User: A tryptophan sits on a helix of my target, a BRO-N domain-containing protein from Staphylococcus. What does a minibinder need in order to fit the surface around it?

Target: MIKQIFNDKEIRFIEKEDEYWAVAGDVAKVLGYSHTPHMTRLLDESEKAVHNVVTVKGKQNAVIILEIGIYEAIWNSRRDEAQEF

Starting binder: SRERVVRRYQKRIALAKAAGRFYEKNGRLPSPRTFRRVAYGSANDEESKELDRLSEEEYESLEEFVKKMSIEELLSYSISVIKEFFDIFRKLQ

This is the structural model for those sequences.
């Protein structure tokens, strides 16, 4: 697991199949999505997966996304689905 | 392997930089569909072929630079490129 800072927020990257995938919840916080599923439901199935991530509360399943999914989430961040509720 | 990871990031960084150059040339970003077409190797229309050509140029220019990077340095560089893209997008709204 590799951690990177983006706009003073941390994004976790997980190695899977010779690829680094971003933890979707971390990306959603950086991009201003109020709910992570609002971001990830717009992404192609090939760009997301579920992965076990270690947290302070133990291991939890989390959605991870490819870097291309980050770019798509940026493009989609001005749609109604990305607005706060 | 390290080499496979480096080549994947080199390709992705190249595409993102090419999108920036596309913006500089055309006054607009490529569409998200065009970006996906180039990323997945199906550049079949005029816009995606232009982006693909720019991406190939950026890929070649990155060769010597990325060969000396650690994986963490390469990821950090990729994130900086994503941030530049985000900043362009924010300006366009």
């Amino acid at each position: 697991m590799i951690k990177q800072i983006f706009n003073d927020k941390e994004i976790r990257f997980i190695e899977k199949e010779d690829e680094y995938w971003a933890v979707a919840g971390d990306v959603a916080k950086v991009l201003g999505y109020s709910h992570t599923p609002h971001m990830t439901r717009l992404l192609d199935e090939s760009e997301k997966a579920v992965h076990n991530v270690v947290t302070v509360k133990g291991k939890q399943n989390a959605v991870i996304i490819l870097e291309i999914g980050i770019y798509e989430a940026i493009w989609n961040s001005r749609r109604d689905e990305a607005q706060e509720f | 392997s390290r080499e496979r990871v480096v080549r994947r990031y080199q390709k992705r960084i190249a595409l993102a930089k090419a999108a920036g150059r596309f913006y500089e040339k055309n006054g607009r970003l490529p569409s998200p569909r065009t970006f996906r077409r180039v990323a997945y190797g199906s550049a079949n229309d005029e816009e995606s072929k232009e982006l693909d050509r720019l991406s190939e140029e950026e890929y070649e220019s990155l060769e010597e630079f990325v060969k000396k990077m650690s994986i963490e340095e390469l990821l950090s560089y990729s994130i900086s490129v994503i941030k530049e893209f985000f900043d362009i997008f924010r300006k366009l709204q």

Reply: That residue, Trp75, lines a hydrophobic patch with the target's Phe6, Tyr71 and Ile74, bordered by acidic side chains. The binder meets this surface with helices 1, 2 and 4. All structures and effects described here are a model's predictions, unverified by measurement. Each mutant edits the best binder so far, called the template.

User: Would Tyr9→Gln/Arg12→Tyr/Ile79→Met be considered affinity-maturing?

Reply: No, it sharply erodes predicted affinity. In the template's helix 1, Tyr9 rests against target Tyr20 and Glu67, and Arg12 pairs with target Glu19. Ile79 in helix 4 covers target Gln4, Phe6 and Phe13. The mutant cannot be placed reliably, so its contacts cannot show which edit is responsible.

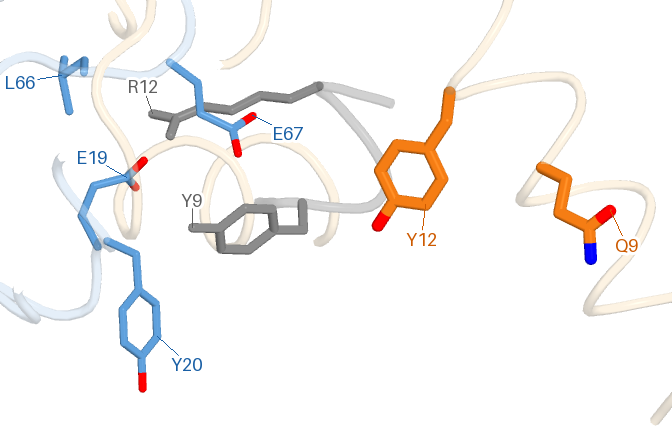
Tyr9→Gln/Arg12→Tyr laid onto the template's pose near target Glu19, Tyr20 and Glu67, with old side chains gray, new ones orange and target residues blue. Each close-up shows one of several predicted models, with close polar atoms joined by dashes; the description keeps to bonds found in a majority of the models.

User: Does Lys83→Met/Phe86→Met improve binding?

Reply: No, it's predicted to be roughly neutral, and the template stays. Both helix 4 positions still meet target Phe6, and Met86 keeps target Ile74 while losing Leu31. Flexible, nonpolar methionine apparently replaces the ring adequately.

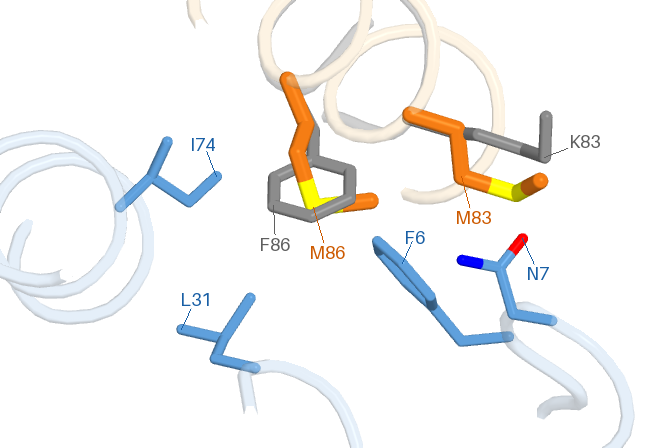
Lys83→Met/Phe86→Met beside target Phe6, Leu31 and Ile74.

User: Where does the Arg4→Ser/Phe89→His mutant land relative to the template?

Reply: Above it in the predictions, so it becomes the template. Ser4 gives up helix 1's salt bridge to target Asp18. His89 in helix 4 keeps the old ring's contacts with target Ile74, Trp75 and Arg78, and adds a hydrogen bond to the Ile74 backbone. Binder Arg90 also gains hydrogen bonds to the target's Ser77 and Leu31 backbone. A ring that both packs and hydrogen-bonds plausibly helps, though neither edit is tested alone.

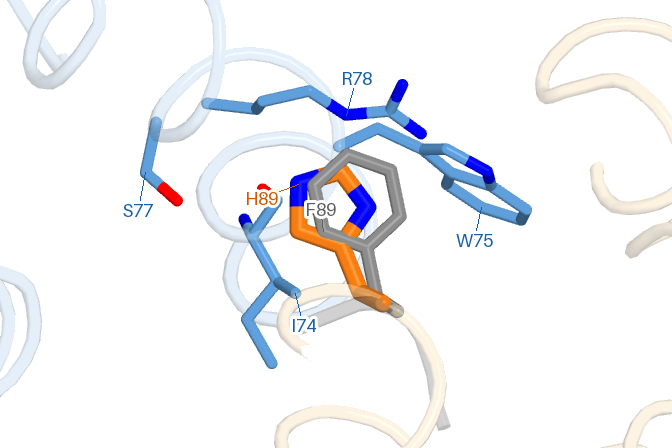
Phe89→His beside target Ile74, Trp75 and Arg78.

User: Any binding benefit from Ala16→Val/Ile82→Asn?

Reply: None, it's a predicted liability. Position 16 in helix 1 meets target Tyr71 either way. Ile82 in helix 4 nestles among target Phe6, Glu67, Ile70 and Tyr71, whereas Asn82 reaches only Ile74. A polar amide is probably a poor filling for this largely oily hollow.

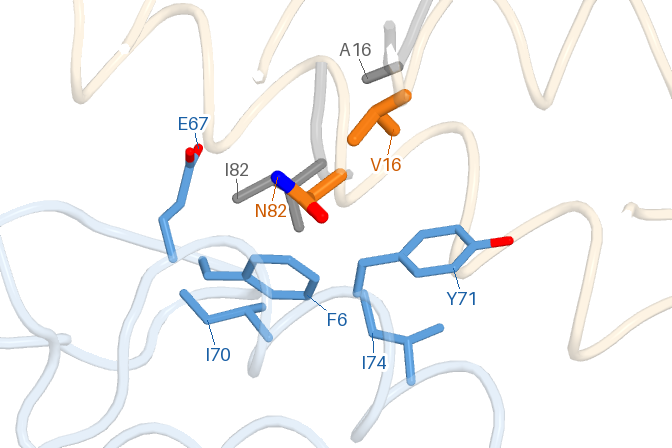
Ala16→Val/Ile82→Asn near target Phe6, Ile70, Tyr71 and Ile74.

User: Would Arg8→Glu/Phe85→Ala mature affinity?

Reply: No, modelled affinity drops steeply. Arg8 in helix 1 bonds to the target's Glu19 and Asp18 backbone, while Glu8 finds no lasting partner, perhaps repelled by those acids. In helix 4, Ala85 stays against target Tyr71 and Trp75 but falls short of Ile74. Binder Arg90 loses its hydrogen bonds too. Either edit could be costly.

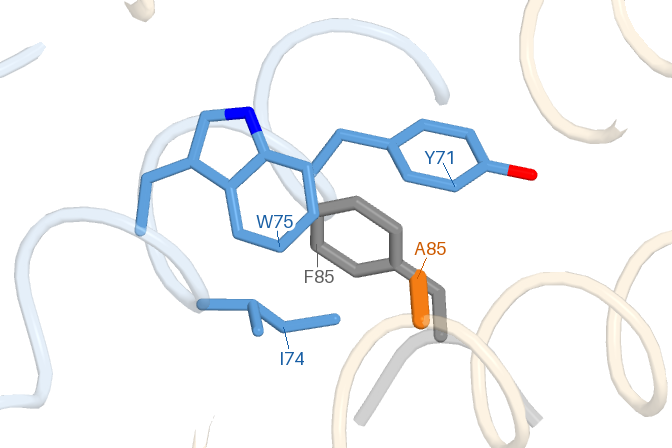
Phe85→Ala facing target Tyr71, Ile74 and Trp75.

User: Does Phe35→Tyr/Leu75→Lys improve binding?

Reply: No, it makes predicted binding worse. Tyr35 in helix 2 retains target Ile68, Tyr71 and Trp75. Lys75 in helix 4 abandons leucine's place on target Ile2, Gln4 and Phe13 for a salt bridge to Glu15 and contact with Tyr20, and the binder shifts. The charge pair may not repay the lost packing on these strands.

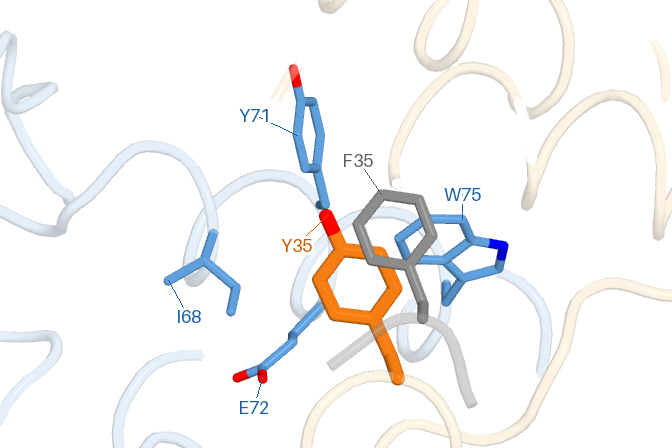
Phe35→Tyr against target Ile68, Tyr71 and Trp75.

User: Where does the Phe35→Thr/Arg90→Lys/Gln93→His mutant land?

Reply: Far below the template, by prediction. The small Thr35 holds target Trp75 but lets go of Ile68 and Tyr71. Lys90 keeps neither of arginine's hydrogen bonds, and His93, at the binder's tail, only grazes target Arg78, where glutamine rests. Binder Arg36 and Tyr40 also lose packing, which suggests the ring at 35 helps seat helix 2.

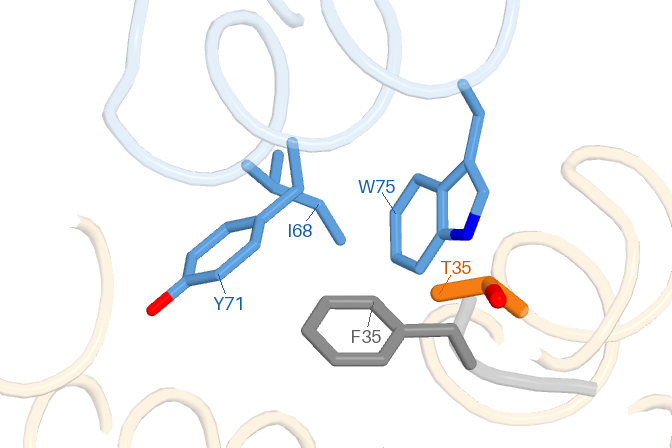
Phe35→Thr against target Ile68, Tyr71 and Trp75.

User: Any binding benefit from Pro32→Leu/Phe86→Tyr?

Reply: Yes, a predicted benefit, and both edits carry forward. Leu32 in helix 2 keeps target Trp75 and extends to Glu72. Tyr86 meets target Phe6, Leu31 and Ile74 just as phenylalanine does. Binder Lys83 picks up target Asn7, although binder Arg90 loses its hydrogen bonds. Broader packing may outweigh that loss.

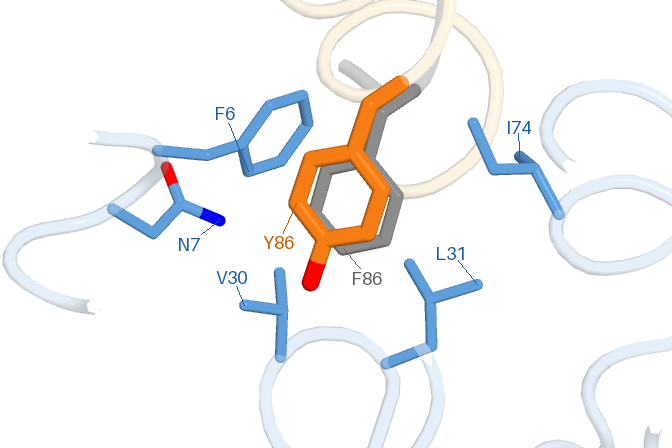
Phe86→Tyr among target Phe6, Asn7, Leu31 and Ile74.

User: Would Ser31→Leu/Val81→Thr/Ile82→Phe count as affinity-maturing?

Reply: No, it erodes computed affinity. Binder loop position 31 only brushes target Trp75 either way, while Thr81 in helix 4 turns a faint contact with target Tyr71 into a hydrogen bond. Phe82 keeps all of isoleucine's neighbours, and binder Leu75 slips off target Tyr20. The ring may be too bulky, but the contacts don't establish that.

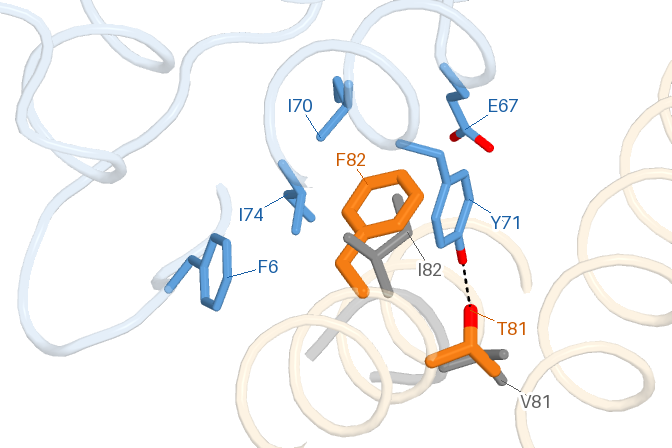
Val81→Thr/Ile82→Phe near target Phe6, Glu67, Ile70 and Tyr71.

User: Does Arg8→Lys/Lys83→Asn improve binding?

Reply: No, the expected effect is roughly neutral, so neither edit is kept. Lys8 loses arginine's bonds to target Asp18 and Glu19, and Asn83 holds target Phe6 but not Asn7. New contacts from binder Tyr9 and Phe35 may compensate. The salt bridge at 8 looks dispensable here.

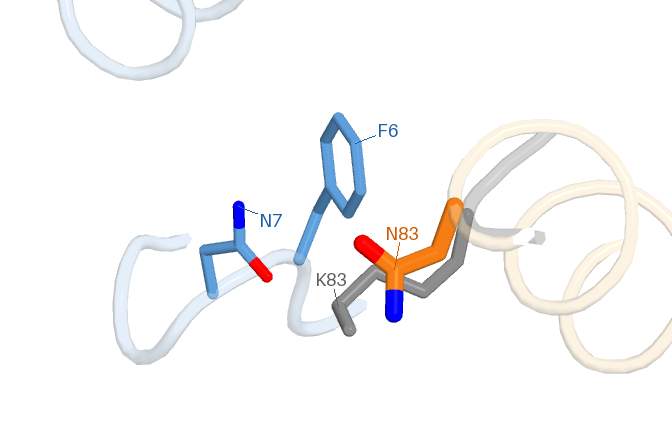
Lys83→Asn beside target Phe6 and Asn7.

User: Where does the Ser31→Tyr/Arg36→Lys/Gln93→Glu mutant land?

Reply: On par in the predictions, leaving the template unchanged. In helix 2, Lys36 preserves the salt bridges to target Glu47 and Glu72 and adds one to Asp44, so either positive side chain seems to suit this acidic cluster. Binder positions 31 and 93 remain at the fringe of the interface.

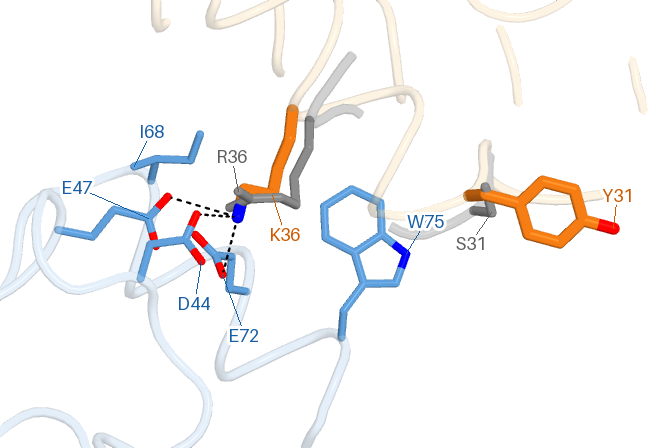
Ser31→Tyr/Arg36→Lys near target Asp44, Glu47, Glu72 and Trp75.

User: Any binding benefit from Arg8→Gln/Tyr40→Ile/His89→Val?

Reply: None, it's modelled as a liability. Gln8 replaces arginine's bonds with a hydrogen bond to target Glu19. Ile40 in helix 2 loses both tyrosine's hydrogen bond to target Glu47 and its contact with Ile68. Val89 trades target Trp75 for Arg78 and still touches Ile74, but its side chain cannot bond to that backbone. Any of these losses could contribute.

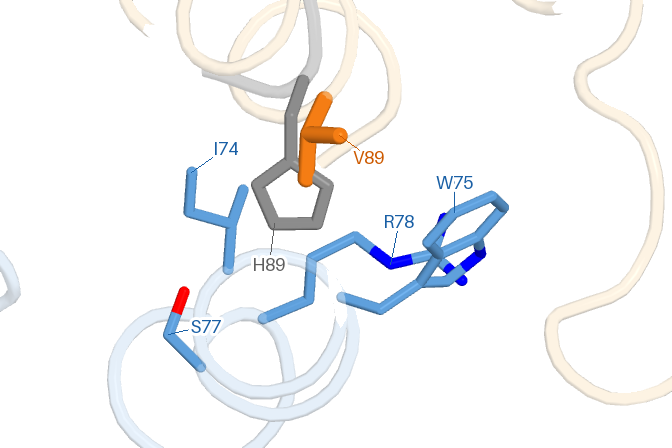
His89→Val beside target Ile74, Trp75 and Arg78.

User: Would Arg12→Tyr/Ser31→Trp/Ile79→Met be affinity-maturing?

Reply: Yes, it's predicted to mature affinity, and this mutant becomes the template. Tyr12 gives up the salt bridge to target Glu19 and lies across Ile68 as well as Glu67. Met79 keeps target Gln4 and Phe13, and Trp31 only skims target Trp75. Binder Tyr9 gains contact with target Glu67 and a hydrogen bond to the Tyr20 backbone. The edits at 12 and 79 also appear in the first mutant, which points to Tyr9→Gln as the trouble there, though the backgrounds differ.

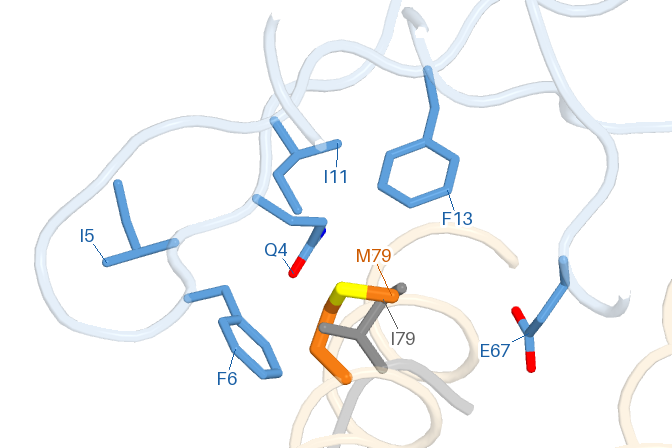
Ile79→Met over target Gln4, Phe6 and Phe13.

User: Does Ala16→Met/Arg36→Asn improve binding?

Reply: No, computed binding is worse. Met16 still meets target Tyr71, but binder Phe85 loses its hold on that ring. Short, neutral Asn36 forfeits the salt bridges to target Asp44, Glu47 and Glu72. Since lysine is tolerated there, the missing charge is a likely cause.

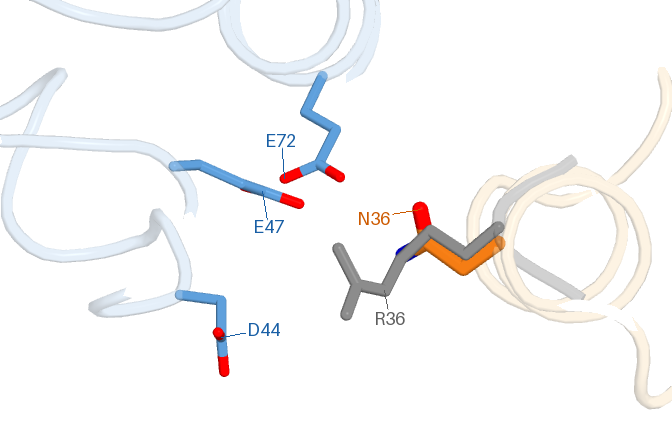
Arg36→Asn facing target Asp44, Glu47 and Glu72.

User: Where does the Ala39→Lys/His89→Leu mutant land?

Reply: The model puts it far below the template. Lys39 in helix 2 settles onto target Ile68, which alanine hardly reaches, while binder Tyr40 loses that residue and binder Arg36 loses target Glu47. Like valine, Leu89 swaps target Trp75 for Arg78 and lacks the bond to the Ile74 backbone. Both crowding in helix 2 and the missing bond may matter.

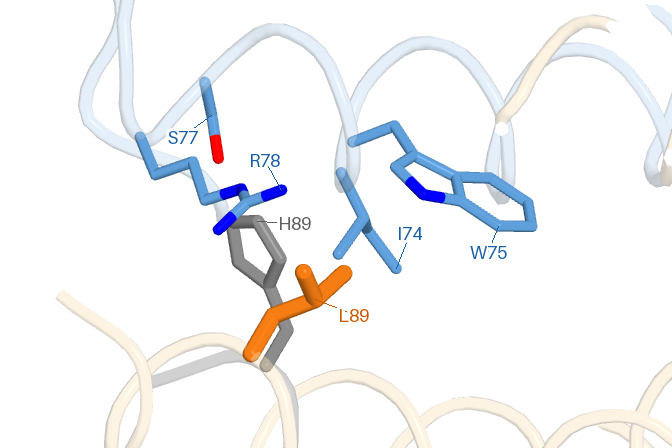
His89→Leu beside target Ile74, Trp75 and Arg78.

User: Any binding benefit from Ser78→Arg/Val81→Leu/Tyr86→Ile?

Reply: None, it's a large predicted liability. In helix 4, the new arginine turns serine's hydrogen bond with target Glu67 into a salt bridge. Leu81 stays marginal to target Tyr71, and Ile86 keeps tyrosine's partners. Yet binder Val5, Tyr9 and Tyr40 lose packing against target Tyr20, Glu67 and Ile68, respectively. Perhaps arginine is too large for serine's place and disturbs the other helices.

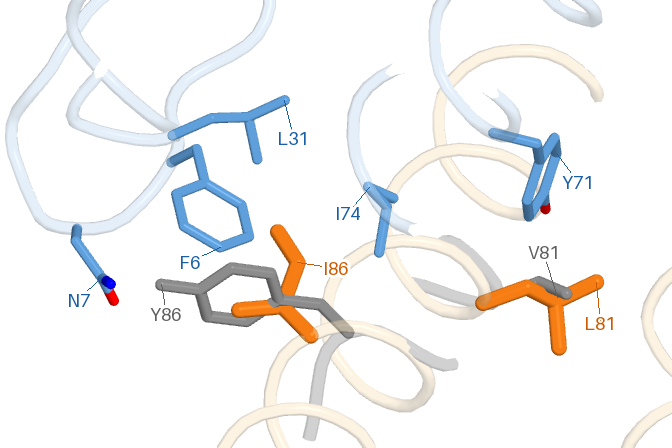
Val81→Leu/Tyr86→Ile near target Phe6, Leu31, Tyr71 and Ile74.

User: Would Arg8→Trp/Ile71→Lys/Phe85→Leu mature affinity?

Reply: No, it severely erodes predicted affinity. Trp8 touches target Glu19 without the charge pairing. Lys71 in helix 4 keeps target Tyr20 and adds salt bridges to Glu15 and Asp18. Leu85, like alanine, misses target Ile74, suggesting that phenylalanine's reach matters, though binder Ser1, Tyr12 and Tyr40 lose contacts too.

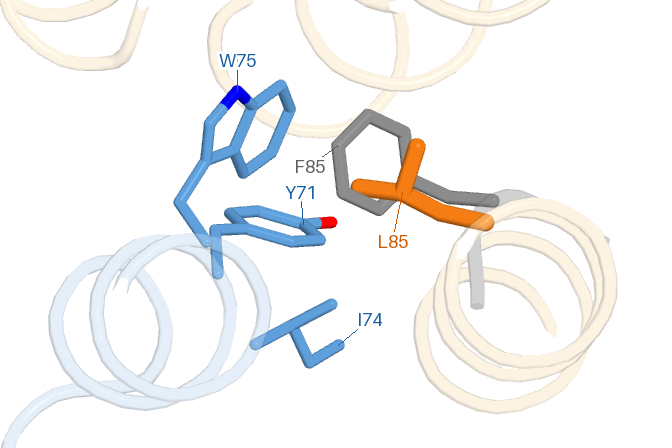
Phe85→Leu facing target Tyr71, Ile74 and Trp75.

User: Which design is best overall?

Reply: The template carrying Arg4→Ser/Arg12→Tyr/Ser31→Trp/Pro32→Leu/Ile79→Met/Phe86→Tyr/Phe89→His. It is predicted to be far better than the start, with a confidently modelled interface.

Final binder: SRESVVRRYQKYIALAKAAGRFYEKNGRLPWLRTFRRVAYGSANDEESKELDRLSEEEYESLEEFVKKMSIEELLSYSMSVIKEFYDIHRKLQ

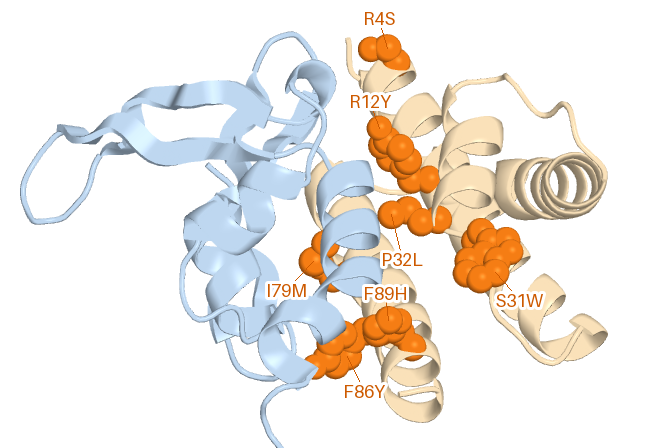
The final complex, with the target pale blue, the binder pale orange and side chains that differ from the start as orange spheres.

User: So what does this target want from a binder?

Reply: The edits come in groups, so each preference is an inference. Along binder helix 4, the predictions favor closely fitted hydrophobic side chains: Leu75 and Met79 on the target's strands, Ile82 in the hollow by target Phe6, and Phe85 spanning target Tyr71, Ile74 and Trp75. Binder position 86 suits an aromatic ring and tolerates methionine, while 89 favors histidine, which can bond to the target's backbone.

In helix 2, they favor Leu32 and Phe35 against target Trp75, a positive charge at 36 for the acidic cluster, and Tyr40, whose contact with target Ile68 disappears in many poorer mutants. In helix 1, they favor tyrosines at 9 and 12 around target Glu67.

They disfavor a polar or bulky residue at binder position 82, smaller side chains at 35 and 85, a neutral one at 36 and aliphatic ones at 89. They also argue against long, positive side chains at 39, 71, 75 or 78, where the mutants gain a contact or salt bridge but lose existing packing.